The target is a carrier domain-containing protein from Methylocystis, or possibly one domain of it. Its binding site is a mostly hydrophobic patch of helix and loop that also includes a serine and two arginines.

Target sequence: MSVSQPETDGRIQSLLCPLIGNPDSIARHQDLRELGLTSMQMVNLMLSIEAEFDLTIPPSKLVPANFRTIESIESLVRELRH

Starting minibinder, 89 residues: HLSPEEKRRRRERAQASLIALVLFKIDESLDSEEEKEKYFKEMRELLEGIKKYMTEEEALKLFEEFKKMEVSKIIETLKKFIKEKEAEQ

Structure prediction before any mutation:
Amino acid sequence: MSVSQPETDGRIQSLLCPLIGNPDSIARHQDLRELGLTSMQMVNLMLSIEAEFDLTIPPSKLVPANFRTIESIESLVRELRH
Amino acid sequence: HLSPEEKRRRRERAQASLIALVLFKIDESLDSEEEKEKYFKEMRELLEGIKKYMTEEEALKLFEEFKKMEVSKIIETLKKFIKEKEAEQ
Repeated sequence: MSVSQPETDGRIQSLLCPLIGNPDSIARHQDLRELGLTSMQMVNLMLSIEAEFDLTIPPSKLVPANFRTIESIESLVRELRH
Repeated sequence: HLSPEEKRRRRERAQASLIALVLFKIDESLDSEEEKEKYFKEMRELLEGIKKYMTEEEALKLFEEFKKMEVSKIIETLKKFIKEKEAEQ
């Protein structure tokens, strides 16, 4: 049995739901900028990711492309955990 | 009674929050990908100075000021901050 990626996806989805107010799942490739998040909401998302996964995102990784989709956020989280 | 490690983590978080605010404002505020990339490059060049010189308190204060500030002024302010810190050596 394998349960790796869906758990991380679900945790990121849970962080995004309150910001967007959407009751449905957000598609993994959905461009988060198109959902109307403000710069302050994106900062709050970044901080929430650090807290949720017990990570410190280095400044060199703070680029918009890393936060454009759930998929990119998952990739960033996976990279930083190792 | 904070450990040195915890003080460093708080400082890094405050610096990261400030950096993230600026990068997301650039992405939000500008129309042209070419213009965004110019500011992203300028911001990347400032990262080492921010890490080296900016305290937690300074990062938190600048964060509050930058919330309502235009991107060009934000970048100008950060450049001035670092230049002043370098001159203080």

All structures and outcomes here come from computation, and none was measured in an experiment. Each trial mutates the best binder so far, called the parent, and is compared with it.

## Trial 1: Lys25

Binder Lys25, in helix 1, only grazes target Ser39. Is it true that p.Lys25Tyr weakens predicted binding?

No, it stays about the same, and the parent is kept. Binder Tyr25 and Phe24 both gain backbone hydrogen bonds with target Ser39, with no evident net benefit.

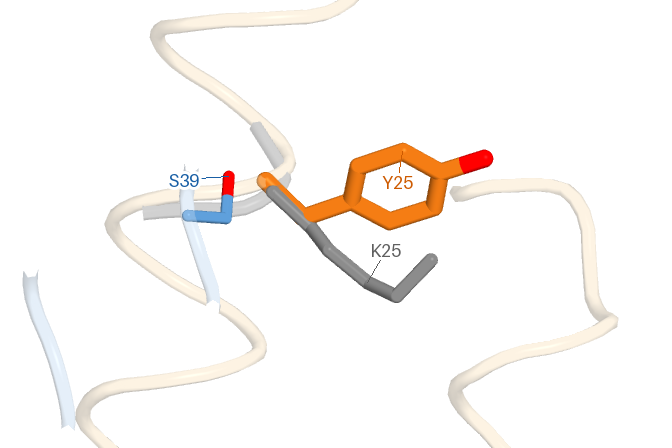
The p.Lys25Tyr site, with the old side chain in gray, the new one in orange and target Ser39 in blue. Here and below, any dashes link polar atoms that lie close in one sampled model; the discussion ignores those that don't recur across predictions.

## Trial 2: Glu33

Binder Glu33, in helix 2, has no lasting contact with the target. Should p.Glu33Arg be considered a gain-of-binding variant?

No, it loses predicted binding and is dropped. The new arginine makes no lasting contact either, so contacts do not explain the loss. Reversing the charge may be unfavorable at longer range, given the site's arginines.

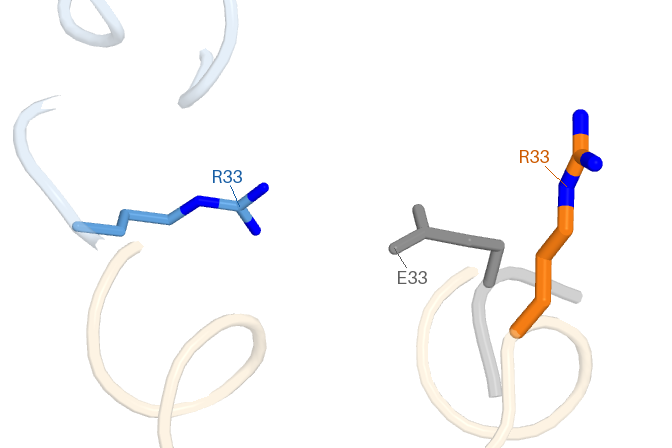
Binder mutation p.Glu33Arg, shown with the target's own Arg33.

## Trial 3: Ala20 and Phe24

In binder helix 1, Ala20 lightly touches target Val43, Met46 and Leu62, while Phe24 rests against target Ser39, Met42, Val43 and Phe67. If p.Ala20Phe and p.Phe24Ser were the only differences from the parent, would binding remain the same?

No, it is predicted to fall sharply, and the pair is dropped. No reliable bound structure emerges. Crowding at position 20 and loss of the ring at 24 are both plausible causes, which this trial cannot separate.

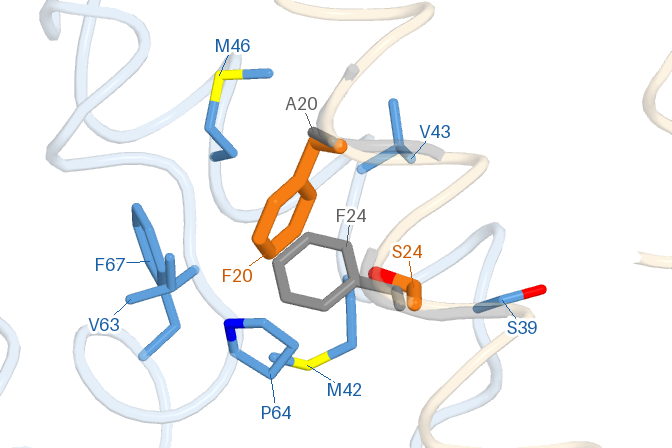
Mutations p.Ala20Phe and p.Phe24Ser, with target residues including Met42, Val43, Met46 and Phe67.

## Trial 4: Ala20

How should p.Ala20Ile, which replaces the binder's methyl group beside target Val43, Met46 and Leu62, be classified: enhancing, neutral or detrimental?

It is strongly detrimental to predicted affinity, so alanine stays. The binder can no longer be placed with confidence. This position probably lacks room for a large side chain, even a hydrophobic one, which also fits the phenylalanine result.

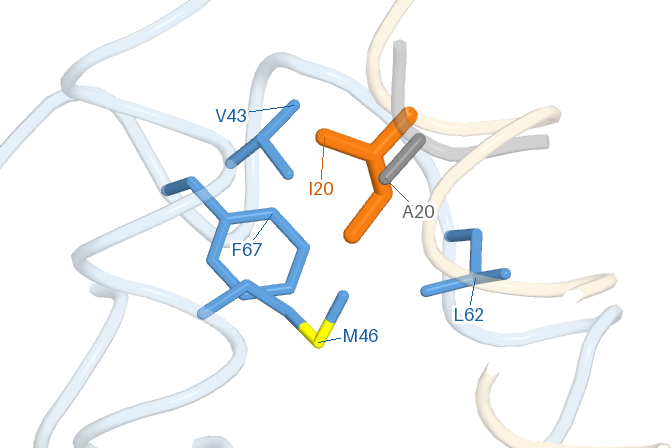
Mutation p.Ala20Ile among target Val43, Met46, Leu62 and Phe67.

## Trial 5: Phe24

The ring of binder Phe24 lies against target Ser39, Met42, Val43 and Phe67. With p.Phe24Met, does the binder bind less well than the parent?

Yes, far less well by prediction, and phenylalanine stays. The bound arrangement becomes uncertain. Hydrophobicity alone seems insufficient here, since a flexible methionine probably cannot fill the space as a broad, rigid ring does.

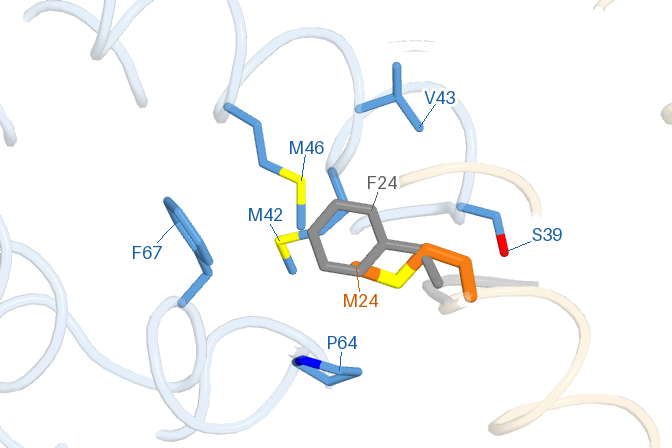
Mutation p.Phe24Met, with target residues including Ser39, Met42, Val43 and Phe67.

## Trial 6: Phe40 and Phe63

Binder Phe40, in helix 2, touches target Pro64, and binder Phe63, in helix 3, covers target Met40 and Val43. Do p.Phe40Ile and p.Phe63Val together make a gain-of-binding variant?

No, the computed effect is about neutral, and the parent stands. Binder Ile40 still reaches target Pro64, while binder Val63 loses steady contact. In helix 1, Ala20 now meets target Met46, and Leu21 and Lys25 engage target Ser39, the latter through a backbone hydrogen bond. These gains may offset the loss.

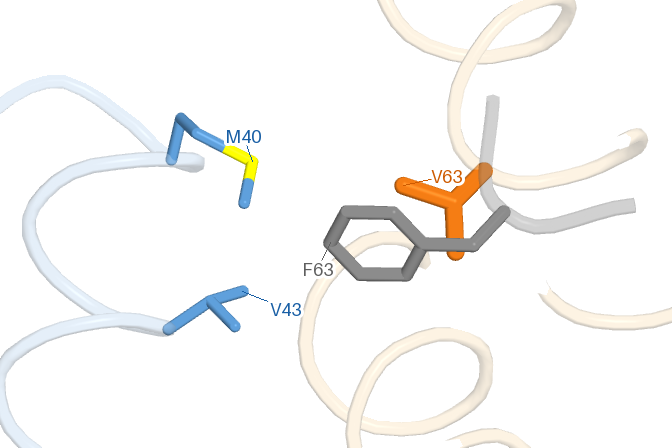
Mutation p.Phe63Val beside target Met40 and Val43.

## Trial 7: Leu21 and Asp27

In binder helix 1, Leu21 contacts target Val43, and Asp27 forms salt bridges with target Arg33 and Arg68 while touching Pro64. Would binding remain the same with p.Leu21Tyr and p.Asp27Trp?

No, it is expected to decrease, and neither is kept. Tyr21 spreads over target Ser39, Met40 and Val43. Trp27 lies against target Arg33, Pro64, Phe67 and Arg68, with a backbone hydrogen bond to Arg33. The added packing may not repay the lost salt bridges, though either mutation could be responsible.

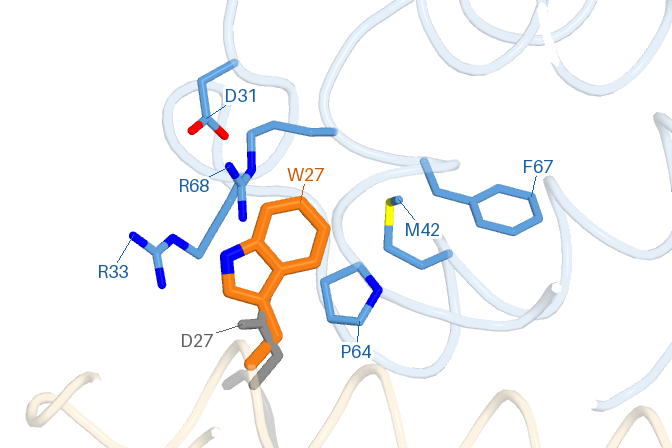
Mutation p.Asp27Trp, with target residues including Arg33, Pro64, Phe67 and Arg68.

## Trial 8: Phe63 and Lys67

In binder helix 3, Phe63 contacts target Met40 and Val43, and Lys67 also leans on Met40. Is the combination of p.Phe63Leu and p.Lys67Gln enhancing, neutral or detrimental?

It enhances predicted affinity and becomes the parent. Both new residues touch target Met40. Binder Ala20 gains target Met46 and binder Leu21 gains target Ser39 and Met40, while binder Leu47 loses target Pro59. Less bulk on helix 3 may let helix 1 settle closer, but neither mutation can take sole credit.

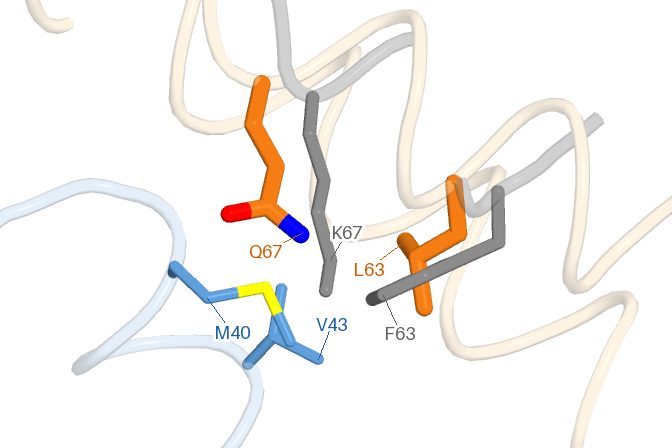
Mutations p.Phe63Leu and p.Lys67Gln beside target Met40 and Val43.

## Trial 9: Asp27

Binder Asp27 pairs with target Arg33 and Arg68 and touches Pro64. Is it true that p.Asp27His leaves the binder weaker than its parent?

Yes, predicted binding is much weaker, so aspartate stays. The variant yields no dependable complex. Histidine cannot supply a negative charge, which suggests that the salt bridges matter and agrees with the earlier tryptophan variant.

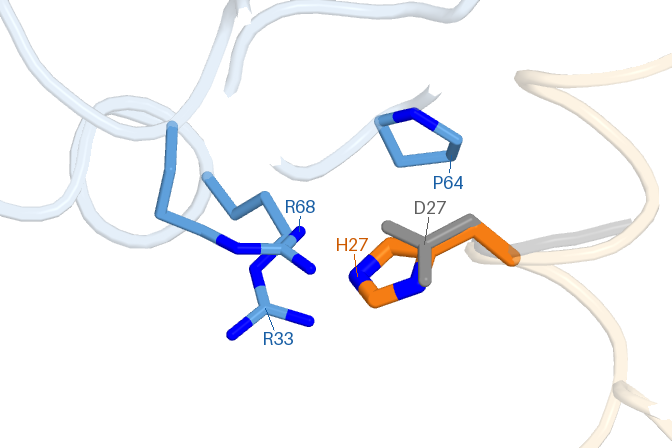
The p.Asp27His variant laid onto the parent's pose, with target Arg33, Pro64 and Arg68.

## Trial 10: Glu28

Binder Glu28, in helix 1, hydrogen-bonds to target Ser39. Does p.Glu28Asn count as a gain-of-binding variant?

No, modelled binding is about unchanged, and the parent is retained. Asn28 also bonds to the serine, so a neutral polar group appears to serve as well as a charged one.

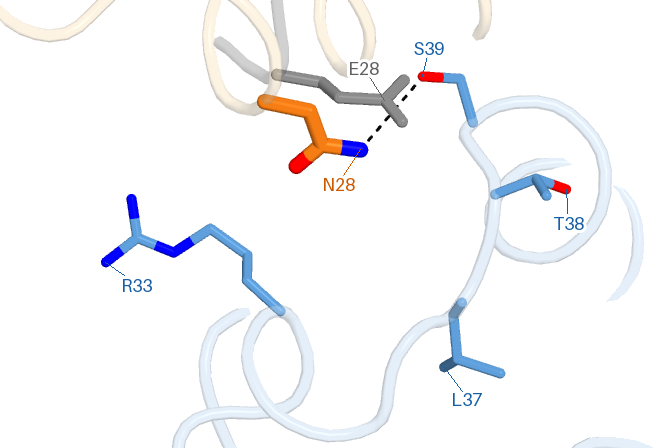
Mutation p.Glu28Asn near target Arg33, Leu37, Thr38 and Ser39.

## Trial 11: Ser17

Binder Ser17, in helix 1, just brushes target Val43, Met46 and Leu47. If p.Ser17Phe were the only change, would binding hold steady?

No, it is predicted to drop steeply, and serine stays. Phe17 presses against all three residues, and binder Phe24 gains target Met46, so the contacts alone do not explain the loss. The ring may wedge the helix out of its preferred position.

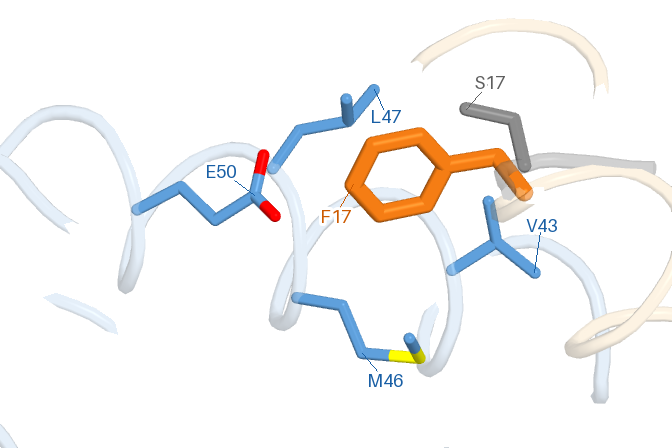
Mutation p.Ser17Phe facing target Val43, Met46, Leu47 and Glu50.

## Trial 12: Gln67

Binder Gln67, in helix 3, rests on target Met40. Is p.Gln67Tyr enhancing, neutral or detrimental?

It is highly detrimental to computed affinity and is set aside. Tyr67 still touches that methionine, leaving the cause unclear. A rigid ring may fit less easily here than flexible lysine or glutamine.

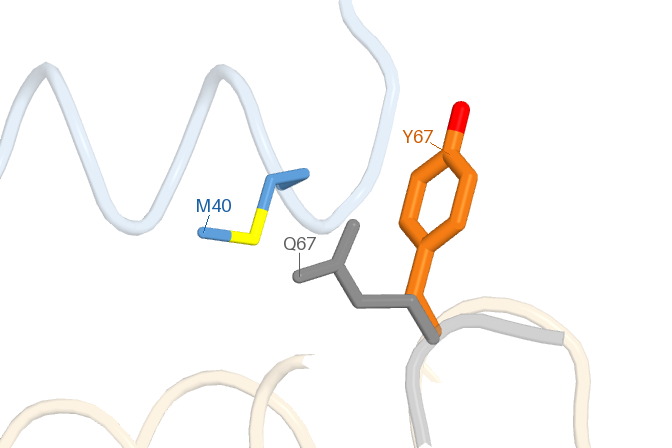
Mutation p.Gln67Tyr next to target Met40.

## Trial 13: Arg13

Binder Arg13, in helix 1, lies against target Leu47. With p.Arg13Asn, does binding fall below the parent's?

Yes, the prediction puts it far below, and arginine stays. Asn13 loses that contact and only skims target Glu50. Arginine's long hydrocarbon stem probably covers the leucine in a way that short, polar asparagine cannot.

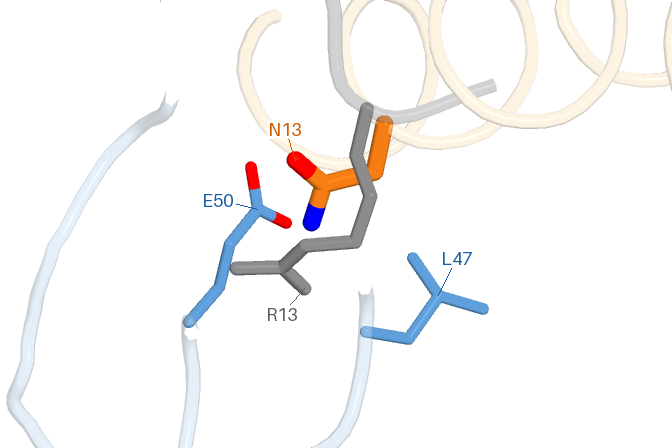
Mutation p.Arg13Asn with target Leu47 and Glu50.

## Trial 14: Leu47

The binder's own Leu47, in helix 2, has no persistent target contact in this parent. Should p.Leu47Met be considered a gain-of-binding variant?

Yes, it gains predicted binding and is carried forward. Met47 just reaches target Pro59. Its longer, unbranched chain may suit this edge of the site, although so light a contact is a thin explanation.

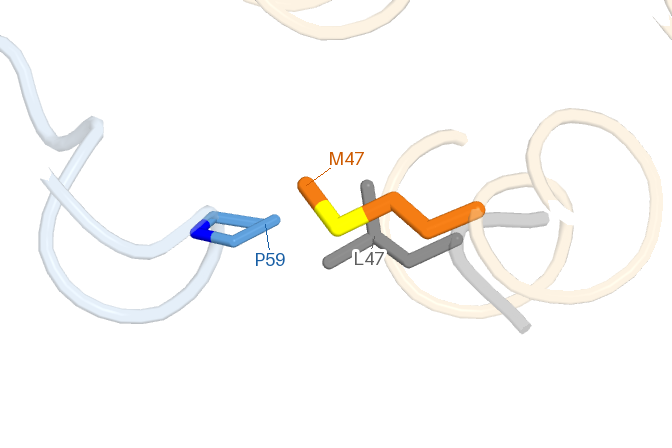
Binder mutation p.Leu47Met near target Pro59.

## Trial 15: Leu23 and Asp27

In binder helix 1, Leu23 contacts target Leu62, and Asp27 bridges target Arg33 and Arg68 beside Pro64. Would binding stay the same with p.Leu23Trp and p.Asp27Trp?

No, a large decrease is predicted, and both are discarded. Trp23 touches target Leu62 and hydrogen-bonds to its backbone, while Trp27 meets target Arg33, Pro64 and Arg68 without salt bridges. Binder Phe24 and Met47 gain contact with target Ser39 and Pro59 respectively, but binder Leu63 leaves target Met40. The missing charge is again a likely contributor, though the two mutations are not separated.

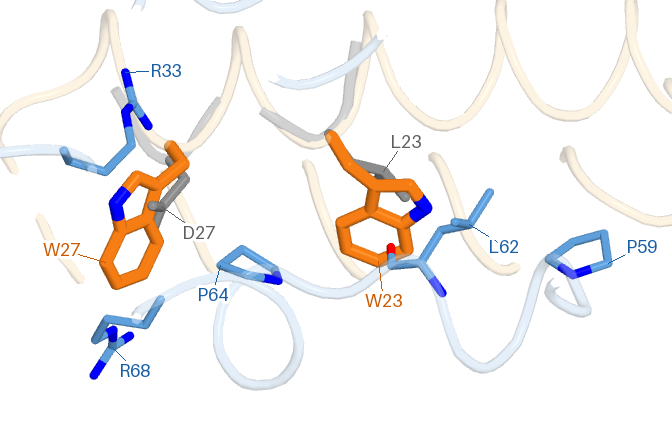
Mutations p.Leu23Trp and p.Asp27Trp with target Arg33, Pro59, Leu62, Pro64 and Arg68.

## Trial 16: Ile19

Binder Ile19, in helix 1, sits against target Leu62. Does p.Ile19Gly classify as enhancing, neutral or detrimental?

It is detrimental to modelled affinity, so isoleucine stays. Gly19 makes no steady contact, although binder Leu23 picks up target Pro64. Glycine probably costs both hydrophobic packing and some helix stability.

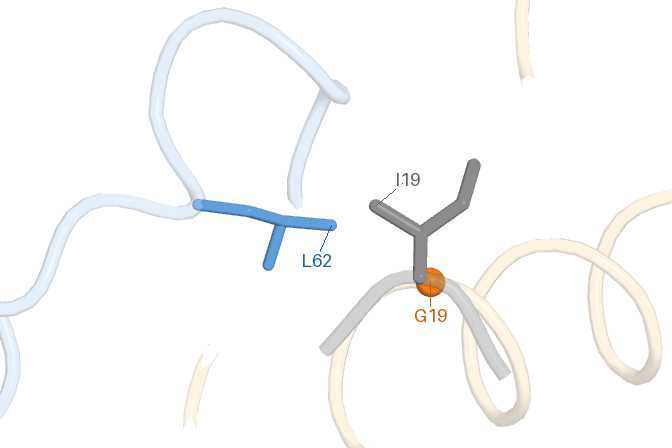
Mutation p.Ile19Gly beside target Leu62.

## Trial 17: Leu23

Binder Leu23, in helix 1, touches Leu62 in a target loop. Is it true that p.Leu23Met binds less well than the parent?

No, it is predicted to bind better and becomes the parent. Met23 contacts target Val63 and Pro64 instead of Leu62. Its flexible chain may follow this stretch more closely than branched leucine can.

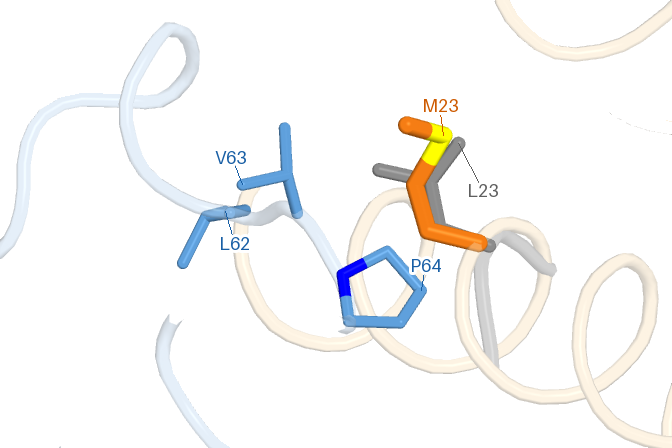
Mutation p.Leu23Met along target Leu62, Val63 and Pro64.

## Which design ranks highest?

The best design carries p.Leu23Met, p.Leu47Met, p.Phe63Leu and p.Lys67Gln. Its predicted binding is far better than that of the start, and its interface is modelled with confidence.

Final sequence: HLSPEEKRRRRERAQASLIALVMFKIDESLDSEEEKEKYFKEMRELMEGIKKYMTEEEALKLLEEFQKMEVSKIIETLKKFIKEKEAEQ

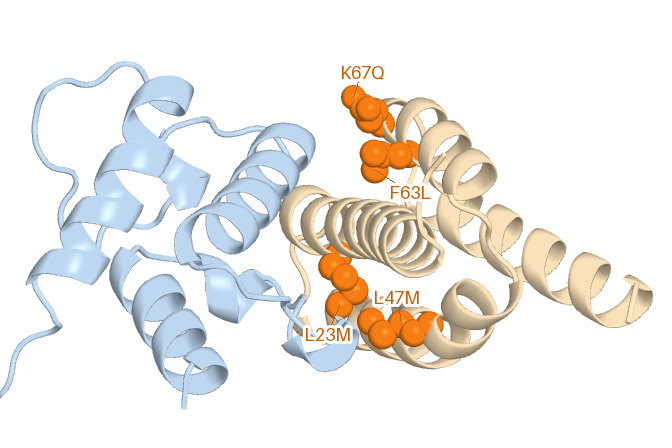
The whole final complex, with the target in pale blue, the binder in pale orange and the side chains that differ from the start as orange spheres.

## What does this target want from a binder?

The predictions favor an interface carried by binder helix 1. It places an aromatic Phe24 against target Met42, Val43 and Phe67, and a negative Asp27 between target Arg33 and Arg68. A long Arg13 covers target Leu47, hydrophobic Ile19 meets target Leu62, and flexible Met23 follows target Val63 and Pro64. Binder positions 17 and 20 do best small, while position 28 accepts either glutamate or asparagine as a partner for target Ser39.

On the binder's supporting helices, the predictions favor methionine at 47, and leucine at 63 together with glutamine at 67 over target Met40. They disfavor bulk at binder positions 17 and 20, tyrosine at 67, arginine at 33, shortening 13 or 19, and giving up the ring at 24 or the charge at 27. Several variants with new aromatic rings add contacts yet lose predicted affinity, so matching shape and charge appears to matter more than adding bulk.